# Designing a nanobody against a late competence protein

The target is a late competence protein from Bacillaceae: MSSTTITPQEAELIAKQVKEQLILAQHVAIAHNRNVHIRVDQDTKEFRIRFAIGGDYLVVPFQHSSMLFERMTIFPNSIYFLPNGHPGVSGSFSLRIGDHKYQYTVYLGKGMVAYRKM

The starting nanobody, numbered sequentially along its chain, is: QVQLQESGGGLVQPGGSLRLSCAASGFALSDAAMSWVRQAPGEGREWVSYISGTGKNTYYADSVKGRFTIARDNVKNTLYLLMDSLKSDDTAVYYCARPLGWIVGGSAGPGAGVWGQGTQVTVSS

Predicted starting complex, target first:
């Protein structure tokens, strides 16, 4: 079974889901009045939303085995959100899904997260 | 098409053991995280256990820790739930699923992209 074969439509759905997970982390920080950190574990193929104290809040398995996160200016594990929802860092990382590649950008101010296909 | 088929349920006495099986077709278990979820009569679905796609991480609900073991056989493409020290509270229909995610410490199971039809486990004296 080729785990790297994926349609553009399937890749786009997964890319959108990753953005939604980052936005969810922001909302969890607000709702719980706590810092929330992103952890991507490429060995176990899991995306985690974590509290600094108290451990994992949400575990999301990679939805396709070909997913690979890569550093551009930041790696996702540098990302955290403050209790007011603002990110503590800004920067970009990329996600490969099969033959498709997406850039994600975390902006300071207003807590915006955006992505685009590369 | 992706399909999941549970089996191995039945009637057991308290303290007994069962092994549930979940045969997967249309995808490789080595590529996917999997969960067991159960639903007792008149209740919502309760998350039971999770295994990551690589098999390196396993998680259990507090209600089953130390008694249940999730495992899989990638050659047979089959997921297992080994259930020991069964209690009447374990009576439920058990489903295997490909989860979308779950909240740690929460009782509600995550949404899933694929569910099986379930297998009944009844624990009574």
């Amino acid at each position: 079974m080729s785990s790297t074969t994926i349609t553009p439509q399937e890749a786009e759905l997964i890319a959108k889901q990753v953005k939604e997970q980052l936005i969810l982390a922001q909302h969890v920080a607000i709702a719980h009045n706590r810092n929330v950190h992103i952890r991507v574990d490429q060995d176990t193929k899991e995306f985690r939303i974590r509290f600094a104290i108290g451990g994992d809040y949400l575990v999301v398995p990679f939805q396709h085995s070909s997913m690979l996160f890569e550093r551009m200016t930041i790696f996702p594990n540098s990302i955290y959100f403050l209790p007011n929802g603002h990110p503590g860092v800004s920067g970009s990382f990329s996600l490969r899904i099969g033959d498709h590649k997406y850039q994600y950008t975390v902006y300071l101010g207003k807590g915006m997260v955006a992505y685009r296909k590369m | 098409q992706v399909q999941l088929q549970e089996s191995g349920g039945g009637l057991v006495q308290p303290g007994g053991s069962l092994r549930l099986s979940c045969a997967a077709s249309g995808f490789a278990l080595s590529d996917a995280a999997m969960s067991w979820v159960r639903q007792a009569p008149g209740e919502g679905r309760e998350w039971v256990s999770y295994i990551s796609g690589t098999g390196k991480n396993t998680y259990y609900a507090d209600s089953v820790k130390g008694r249940f073991t999730i495992a899989r056989d990638n050659v047979k493409n089959t997921l297992y739930l080994l259930m020991d020290s069964l209690k009447s509270d374990d009576t439920a229909v058990y489903y295997c699923a490909r989860p979308l995610g779950w909240i740690v410490g929460g009782s509600a199971g995550p949404g899933a992209g694929v569910w099986g039809q379930g297998t009944q486990v009844t624990v009574s004296s």

All structures and binding changes here are computed predictions, not measurements.

1. Will the target be bound less tightly with isoleucine in place of the binder's Ala33? Yes, less tightly, the prediction says. Ala33, in the CDR1 loop, rests its methyl group against the target's Pro61. With isoleucine there, the nanobody has no reliable placement, so its new contacts are unknown. A branched side chain may be too bulky beside the proline ring. The starting design remains the incumbent, the best design so far.

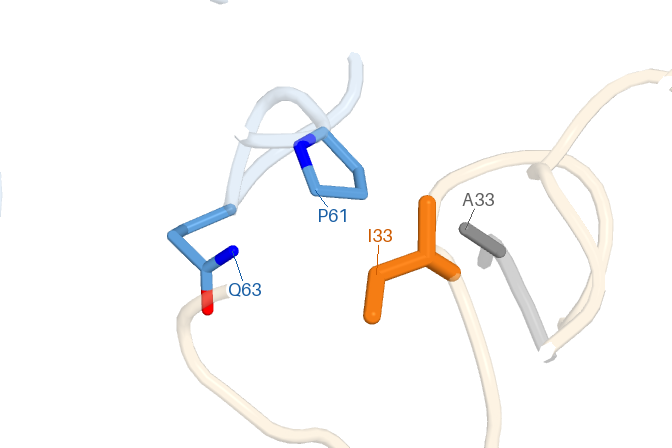
Isoleucine in place of the binder's Ala33, with the old side chain gray, the new one orange and the target's Pro61 and Gln63 blue. Only one of the repeated predictions is pictured each time, with dashes for its possible hydrogen bonds; the text follows the consensus of the predictions, so the two can differ.

2. Is the mutant with isoleucine in place of Trp102, in CDR3, better, worse or the same as the incumbent? Far better in predicted binding. Either residue lies against the target's Val59 and shares a backbone-to-backbone hydrogen bond with it. What changes is that the binder's Tyr50 and Tyr59 now reach that valine too. The smaller hydrophobic side chain probably lets all three gather around this part of the target's strand. This mutant becomes the incumbent.

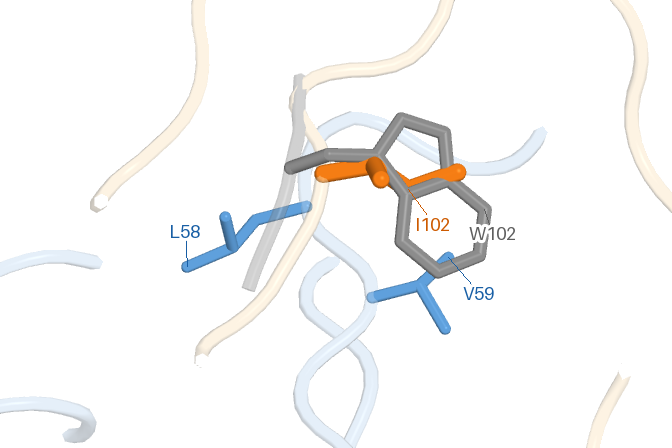
Isoleucine in place of the binder's Trp102, with the target's Leu58 and Val59.

3. Does valine in place of Pro110, in CDR3, undermine what the incumbent does well? No, predicted binding roughly keeps pace. Proline sits against the target's Leu58, which valine only grazes, while the binder's Tyr59 gains a hydrogen bond to the target's Arg48. The loss and gain may cancel, and the swap is not kept.

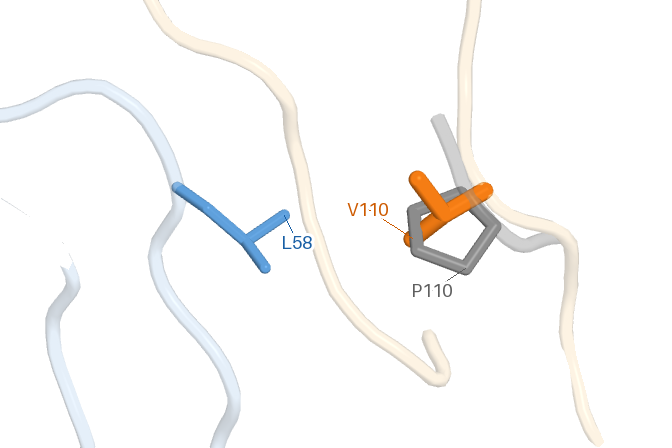
Valine in place of the binder's Pro110, with the target's Leu58.

4. Will the hold loosen with alanine in place of Gly101, serine in place of Gly106 and leucine in place of Gly113, all in CDR3? No, it is modelled as about equally tight. Gly101 skims the target's Val59, Val60 and Pro61, whereas alanine settles its methyl group on Val60. Position 106 still has no stable contact, and Leu113 brushes the target's Gln63, where glycine had no partner. These small additions bring no net benefit, so the incumbent stays.

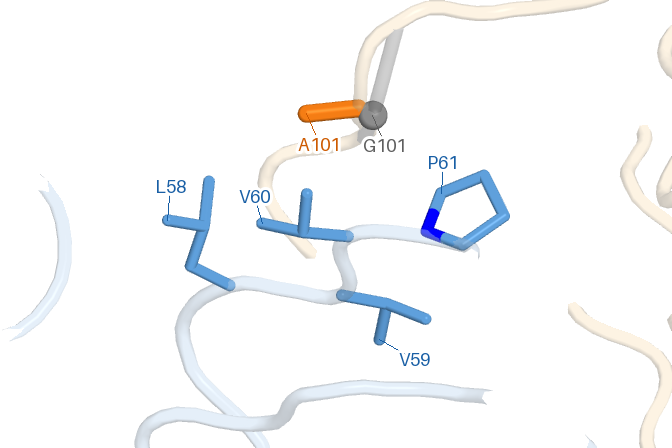
Alanine in place of the binder's Gly101, with the target's Leu58, Val59, Val60 and Pro61.

5. How does the binder compare with alanine in place of Gly53, serine in place of Gly106 and leucine in place of Gly113? It is predicted to bind better. None of these glycines has a steady partner. Now Ala53, in CDR2, lightly touches the target's Thr44, Leu113 brushes the target's Gln63, and Ser106 stays free. The two CDR3 swaps also appear in the previous mutant, which hints that Ala53 matters, perhaps by stiffening its loop, but it is not tested alone. All three swaps pass into the new incumbent.

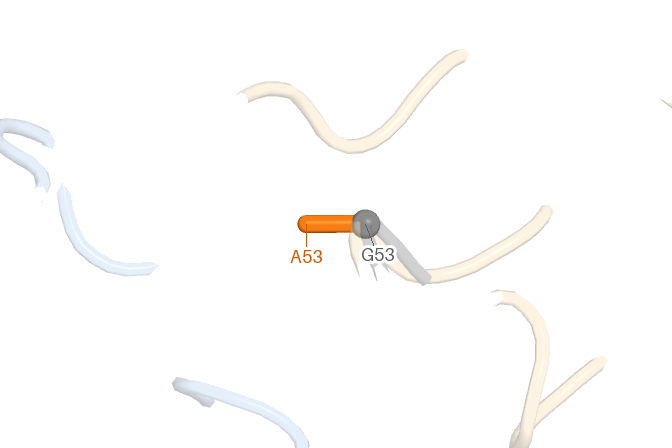
Alanine in place of the binder's Gly53, with no target residue near enough to draw.

6. Does valine in place of Pro110 undermine this new incumbent? No, it again keeps pace in the prediction. This time neither proline nor valine makes lasting contact with the target, which may be why this CDR3 position accepts either. The binder's Tyr59 comes to lie against the target's Asp56 without evident benefit, and proline stays.

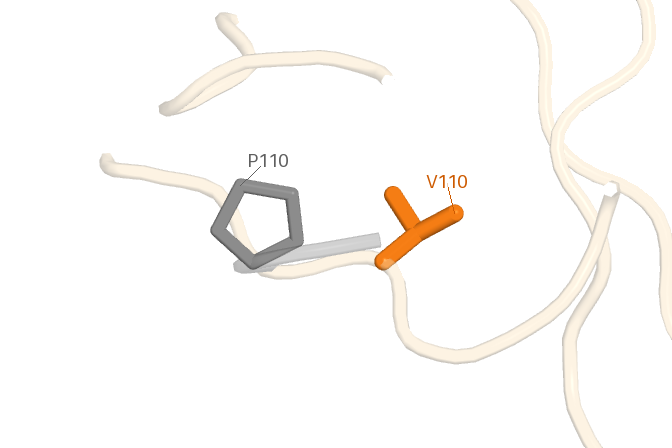
Valine in place of the binder's Pro110, with the old binder laid onto the new pose.

7. Will the target be held less tightly with threonine in place of the binder's Ala28, glycine in place of Ala33 and serine in place of Ala53? Yes, the computed binding is weaker. Position 28, in CDR1, has no steady contact either way. Ser53 turns a light touch on the target's Thr44 into a hydrogen bond to its backbone, but Gly33 hardly reaches the target's Pro61. Losing the methyl group on that ring may outweigh the new bond, though the three effects cannot be separated. None of the swaps is kept.

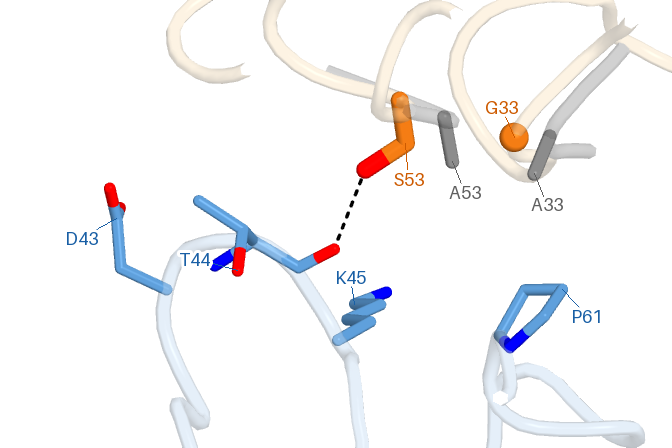
Serine in place of the binder's Ala53 and glycine in place of its Ala33, with the target's Asp43, Thr44, Lys45 and Pro61.

8. Is lysine in place of Pro99, at the start of CDR3, better, worse or the same for binding? Worse, by prediction. Both residues only graze the target's Pro61, but the binder's Tyr50 now loses its contact with that ring. New contacts from the binder's Tyr59 and Pro110, to the target's Asp56 and Leu58 respectively, do not compensate. Proline restricts the backbone, so Pro99 may help by shaping the loop. It stays.

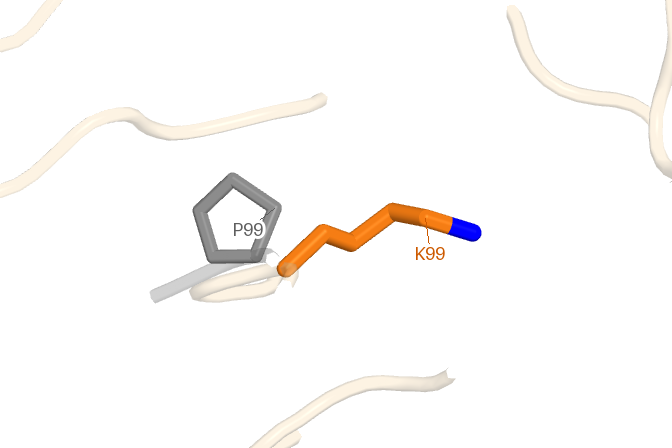
Lysine in place of the binder's Pro99, with no target residue near enough to draw.

9. Do alanine in place of Gly101, valine in place of Pro110 and alanine in place of Gly111 undermine the incumbent? No, modelled binding is about level. Ala101 again turns glancing contacts into a firmer one with the target's Val60, and the binder's Tyr59 leans on the target's Asp56. The other two CDR3 positions have no stable partner before or after. Reaching Val60 has now twice come without a net gain, and the incumbent is unchanged.

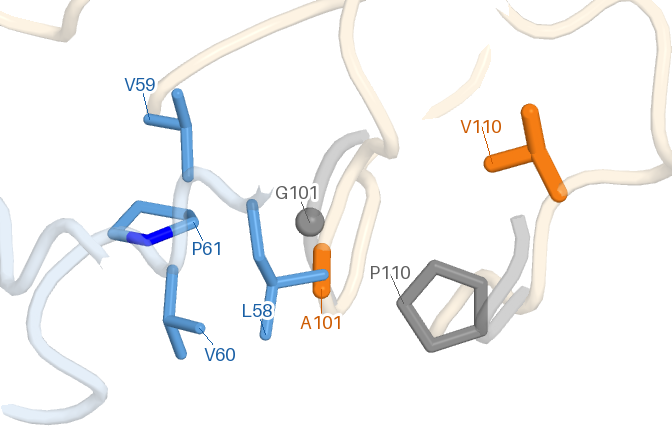
Alanine in place of the binder's Gly101 and valine in place of its Pro110, with the target's Leu58 through Pro61.

10. Will binding weaken with lysine in place of Tyr50, in CDR2? Yes, it is predicted to be far weaker. Tyr50 hydrogen-bonds to the target's Glu46 and lies against its Glu46, Val59 and Pro61. The lysine mutant cannot be placed with confidence. Lysine could in principle pair with glutamate, but a flexible, charged chain probably cannot replace a ring that covers hydrophobic surface while presenting a hydroxyl group. Tyrosine stays.

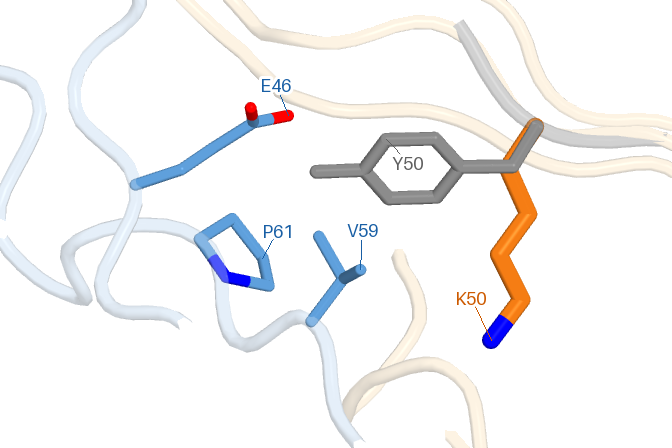
Lysine in place of the binder's Tyr50, laid onto the earlier design's pose, with the target's Glu46, Val59 and Pro61.

11. Is the mutant with histidine in place of Ser52, in CDR2, better, worse or the same? Far worse in computed binding. Serine only skims the target's Thr44 and Glu46, while histidine presses on both and hydrogen-bonds to the backbone of Thr44. However, the binder's Tyr50 no longer lies against Glu46. The larger side chain may gain its contacts by disturbing a more valuable neighbour. The swap is dropped.

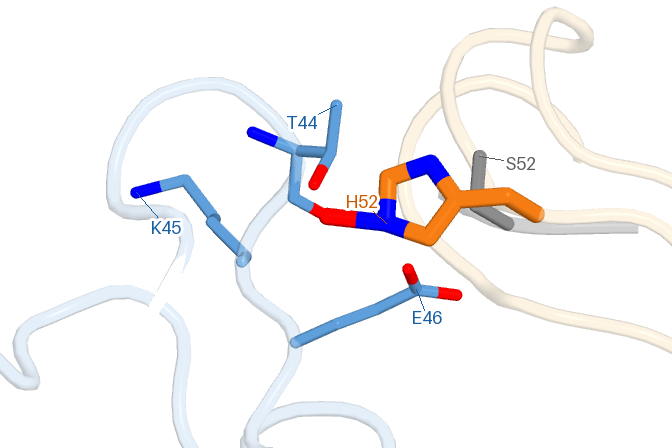
Histidine in place of the binder's Ser52, with the target's Thr44, Lys45 and Glu46.

12. Do tyrosine in place of Ser52, valine in place of Ile102 and glutamine in place of Leu113 undermine the incumbent? Yes, predicted binding falls sharply. In the incumbent, Ile102 holds the target's Val59, Ser52 skims its Thr44 and Glu46, and Leu113 brushes its Gln63. The mutant has no trustworthy pose to compare. Crowding at position 52 would fit the histidine result, but the other swaps may share the blame. All three are discarded.

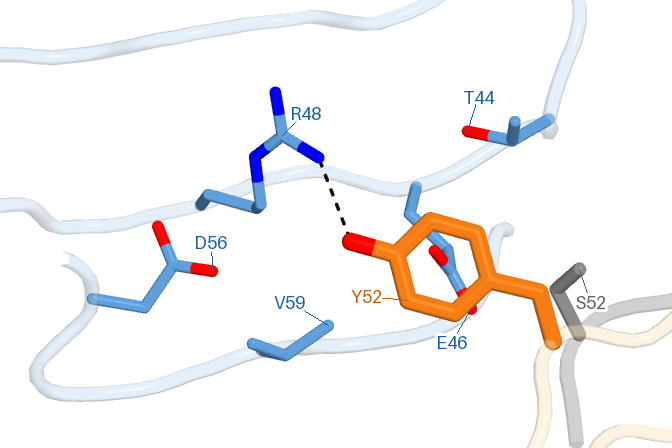
Tyrosine in place of the binder's Ser52, with the target's Thr44, Glu46, Arg48, Asp56 and Val59.

13. Will the target be bound less tightly with alanine in place of Val104, in CDR3? Yes, a looser hold is expected. Val104 rests on the target's Asp56 and forms a backbone-to-backbone hydrogen bond with its Tyr57. Alanine keeps neither contact, the pose shifts, and the binder's Tyr50 leaves the target's Pro61. Alanine has the same backbone groups, so valine's branched, strand-favoring side chain probably helps align them. Valine stays.

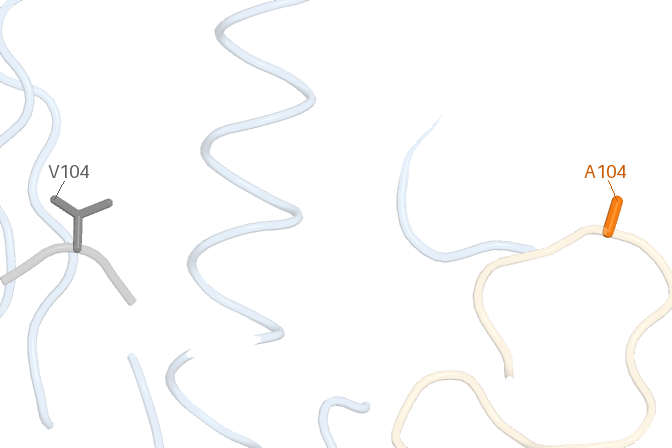
Alanine in place of the binder's Val104, with the old binder laid onto the new pose.

14. Is the binder better, worse or the same with serine in place of Asp31, isoleucine in place of Tyr50 and tryptophan in place of Tyr59? Far worse, the prediction says. Asp31, in CDR1, merely grazes the target's Ser2. The CDR2 tyrosines do more: both lie against the target's Val59, with Tyr50 hydrogen-bonded to its Glu46 and Tyr59 to its Asp56. The mutant finds no dependable placement. Losing both hydroxyl groups is a plausible cause, though no swap is isolated and none is kept.

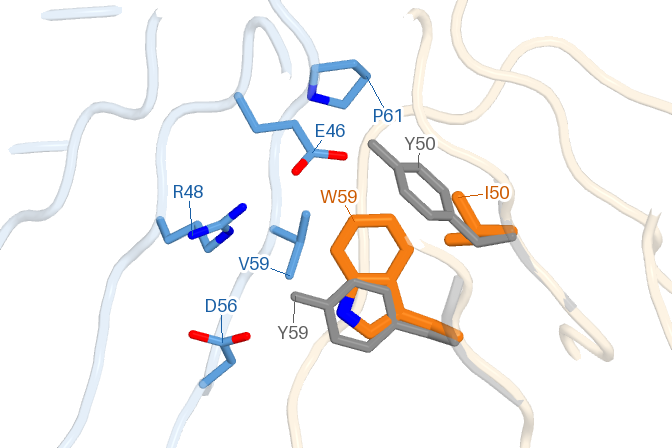
Tryptophan in place of the binder's Tyr59 and isoleucine in place of its Tyr50, laid onto the earlier design's pose, with the target's Glu46, Arg48, Asp56, Val59 and Pro61.

15. Does methionine in place of Gly26, in CDR1, undermine the incumbent? No, computed binding is much the same. Glycine has a faint contact with the target's Met1, and methionine finds no steady partner. The position seems too peripheral to matter much, so glycine stays.

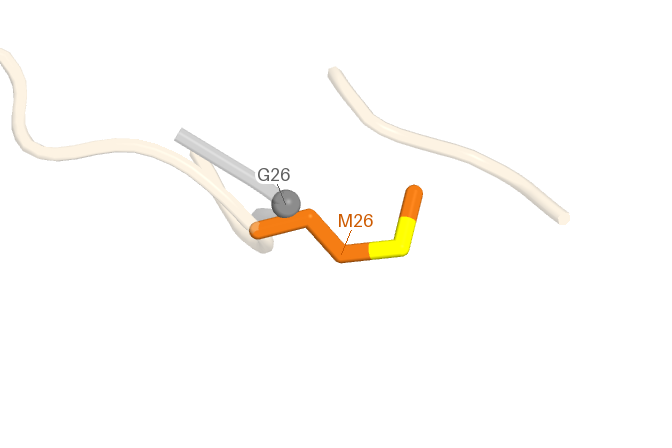
Methionine in place of the binder's Gly26, with no target residue near enough to draw.

16. Will the hold loosen with phenylalanine in place of the binder's Pro99? Yes, it is predicted to loosen greatly. Proline only grazes the target's Pro61, and the mutant's placement is uncertain, so contacts do not explain the loss. Since lysine also does poorly here, CDR3 may need proline's rigidity or compactness at its base. The incumbent stands.

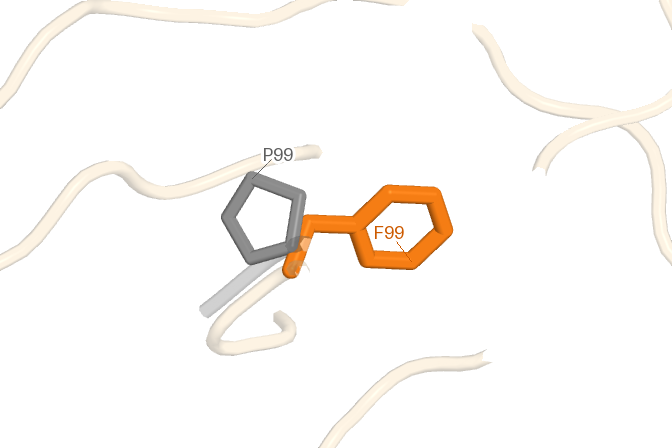
Phenylalanine in place of the binder's Pro99, with no target residue near enough to draw.

The best design overall is mutant 5, with isoleucine in place of Trp102, alanine in place of Gly53, serine in place of Gly106 and leucine in place of Gly113. It is predicted to bind far better than the starting nanobody, and its interface is modelled with moderate confidence.

Its sequence is: QVQLQESGGGLVQPGGSLRLSCAASGFALSDAAMSWVRQAPGEGREWVSYISATGKNTYYADSVKGRFTIARDNVKNTLYLLMDSLKSDDTAVYYCARPLGIIVGSSAGPGALVWGQGTQVTVSS

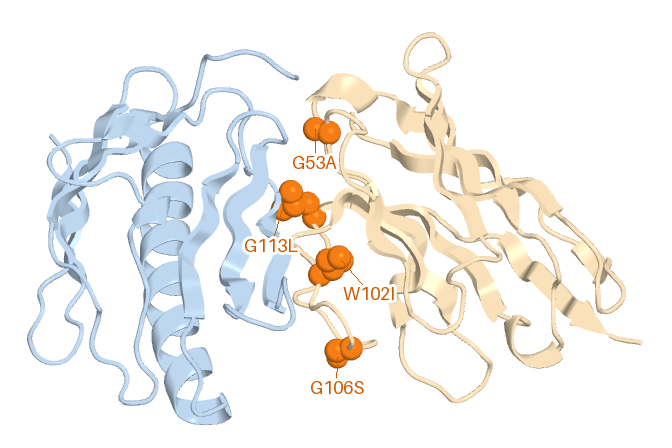
The whole final complex, with the target pale blue, the binder pale orange and the side chains that differ from the start as orange spheres.

What does this target want from a binder? The predictions favor a CDR3 whose backbone pairs with the target's strand at Tyr57 and Val59, using the branched hydrophobic residues Ile102, Ile103 and Val104. In CDR2 they favor side chains that both cover surface and form hydrogen bonds: the binder's Tyr50 and Asn57 bond to the target's Glu46, and the binder's Tyr59 to the target's Asp56. Small or rigid residues suit the surrounding binder positions, with Ala33 against the target's Pro61, serine at 52, proline at 99 and possibly alanine at 53. The predictions advise against tryptophan at 102, bulk at 33, 52 or 99, shortening Val104, and replacing or dislodging Tyr50.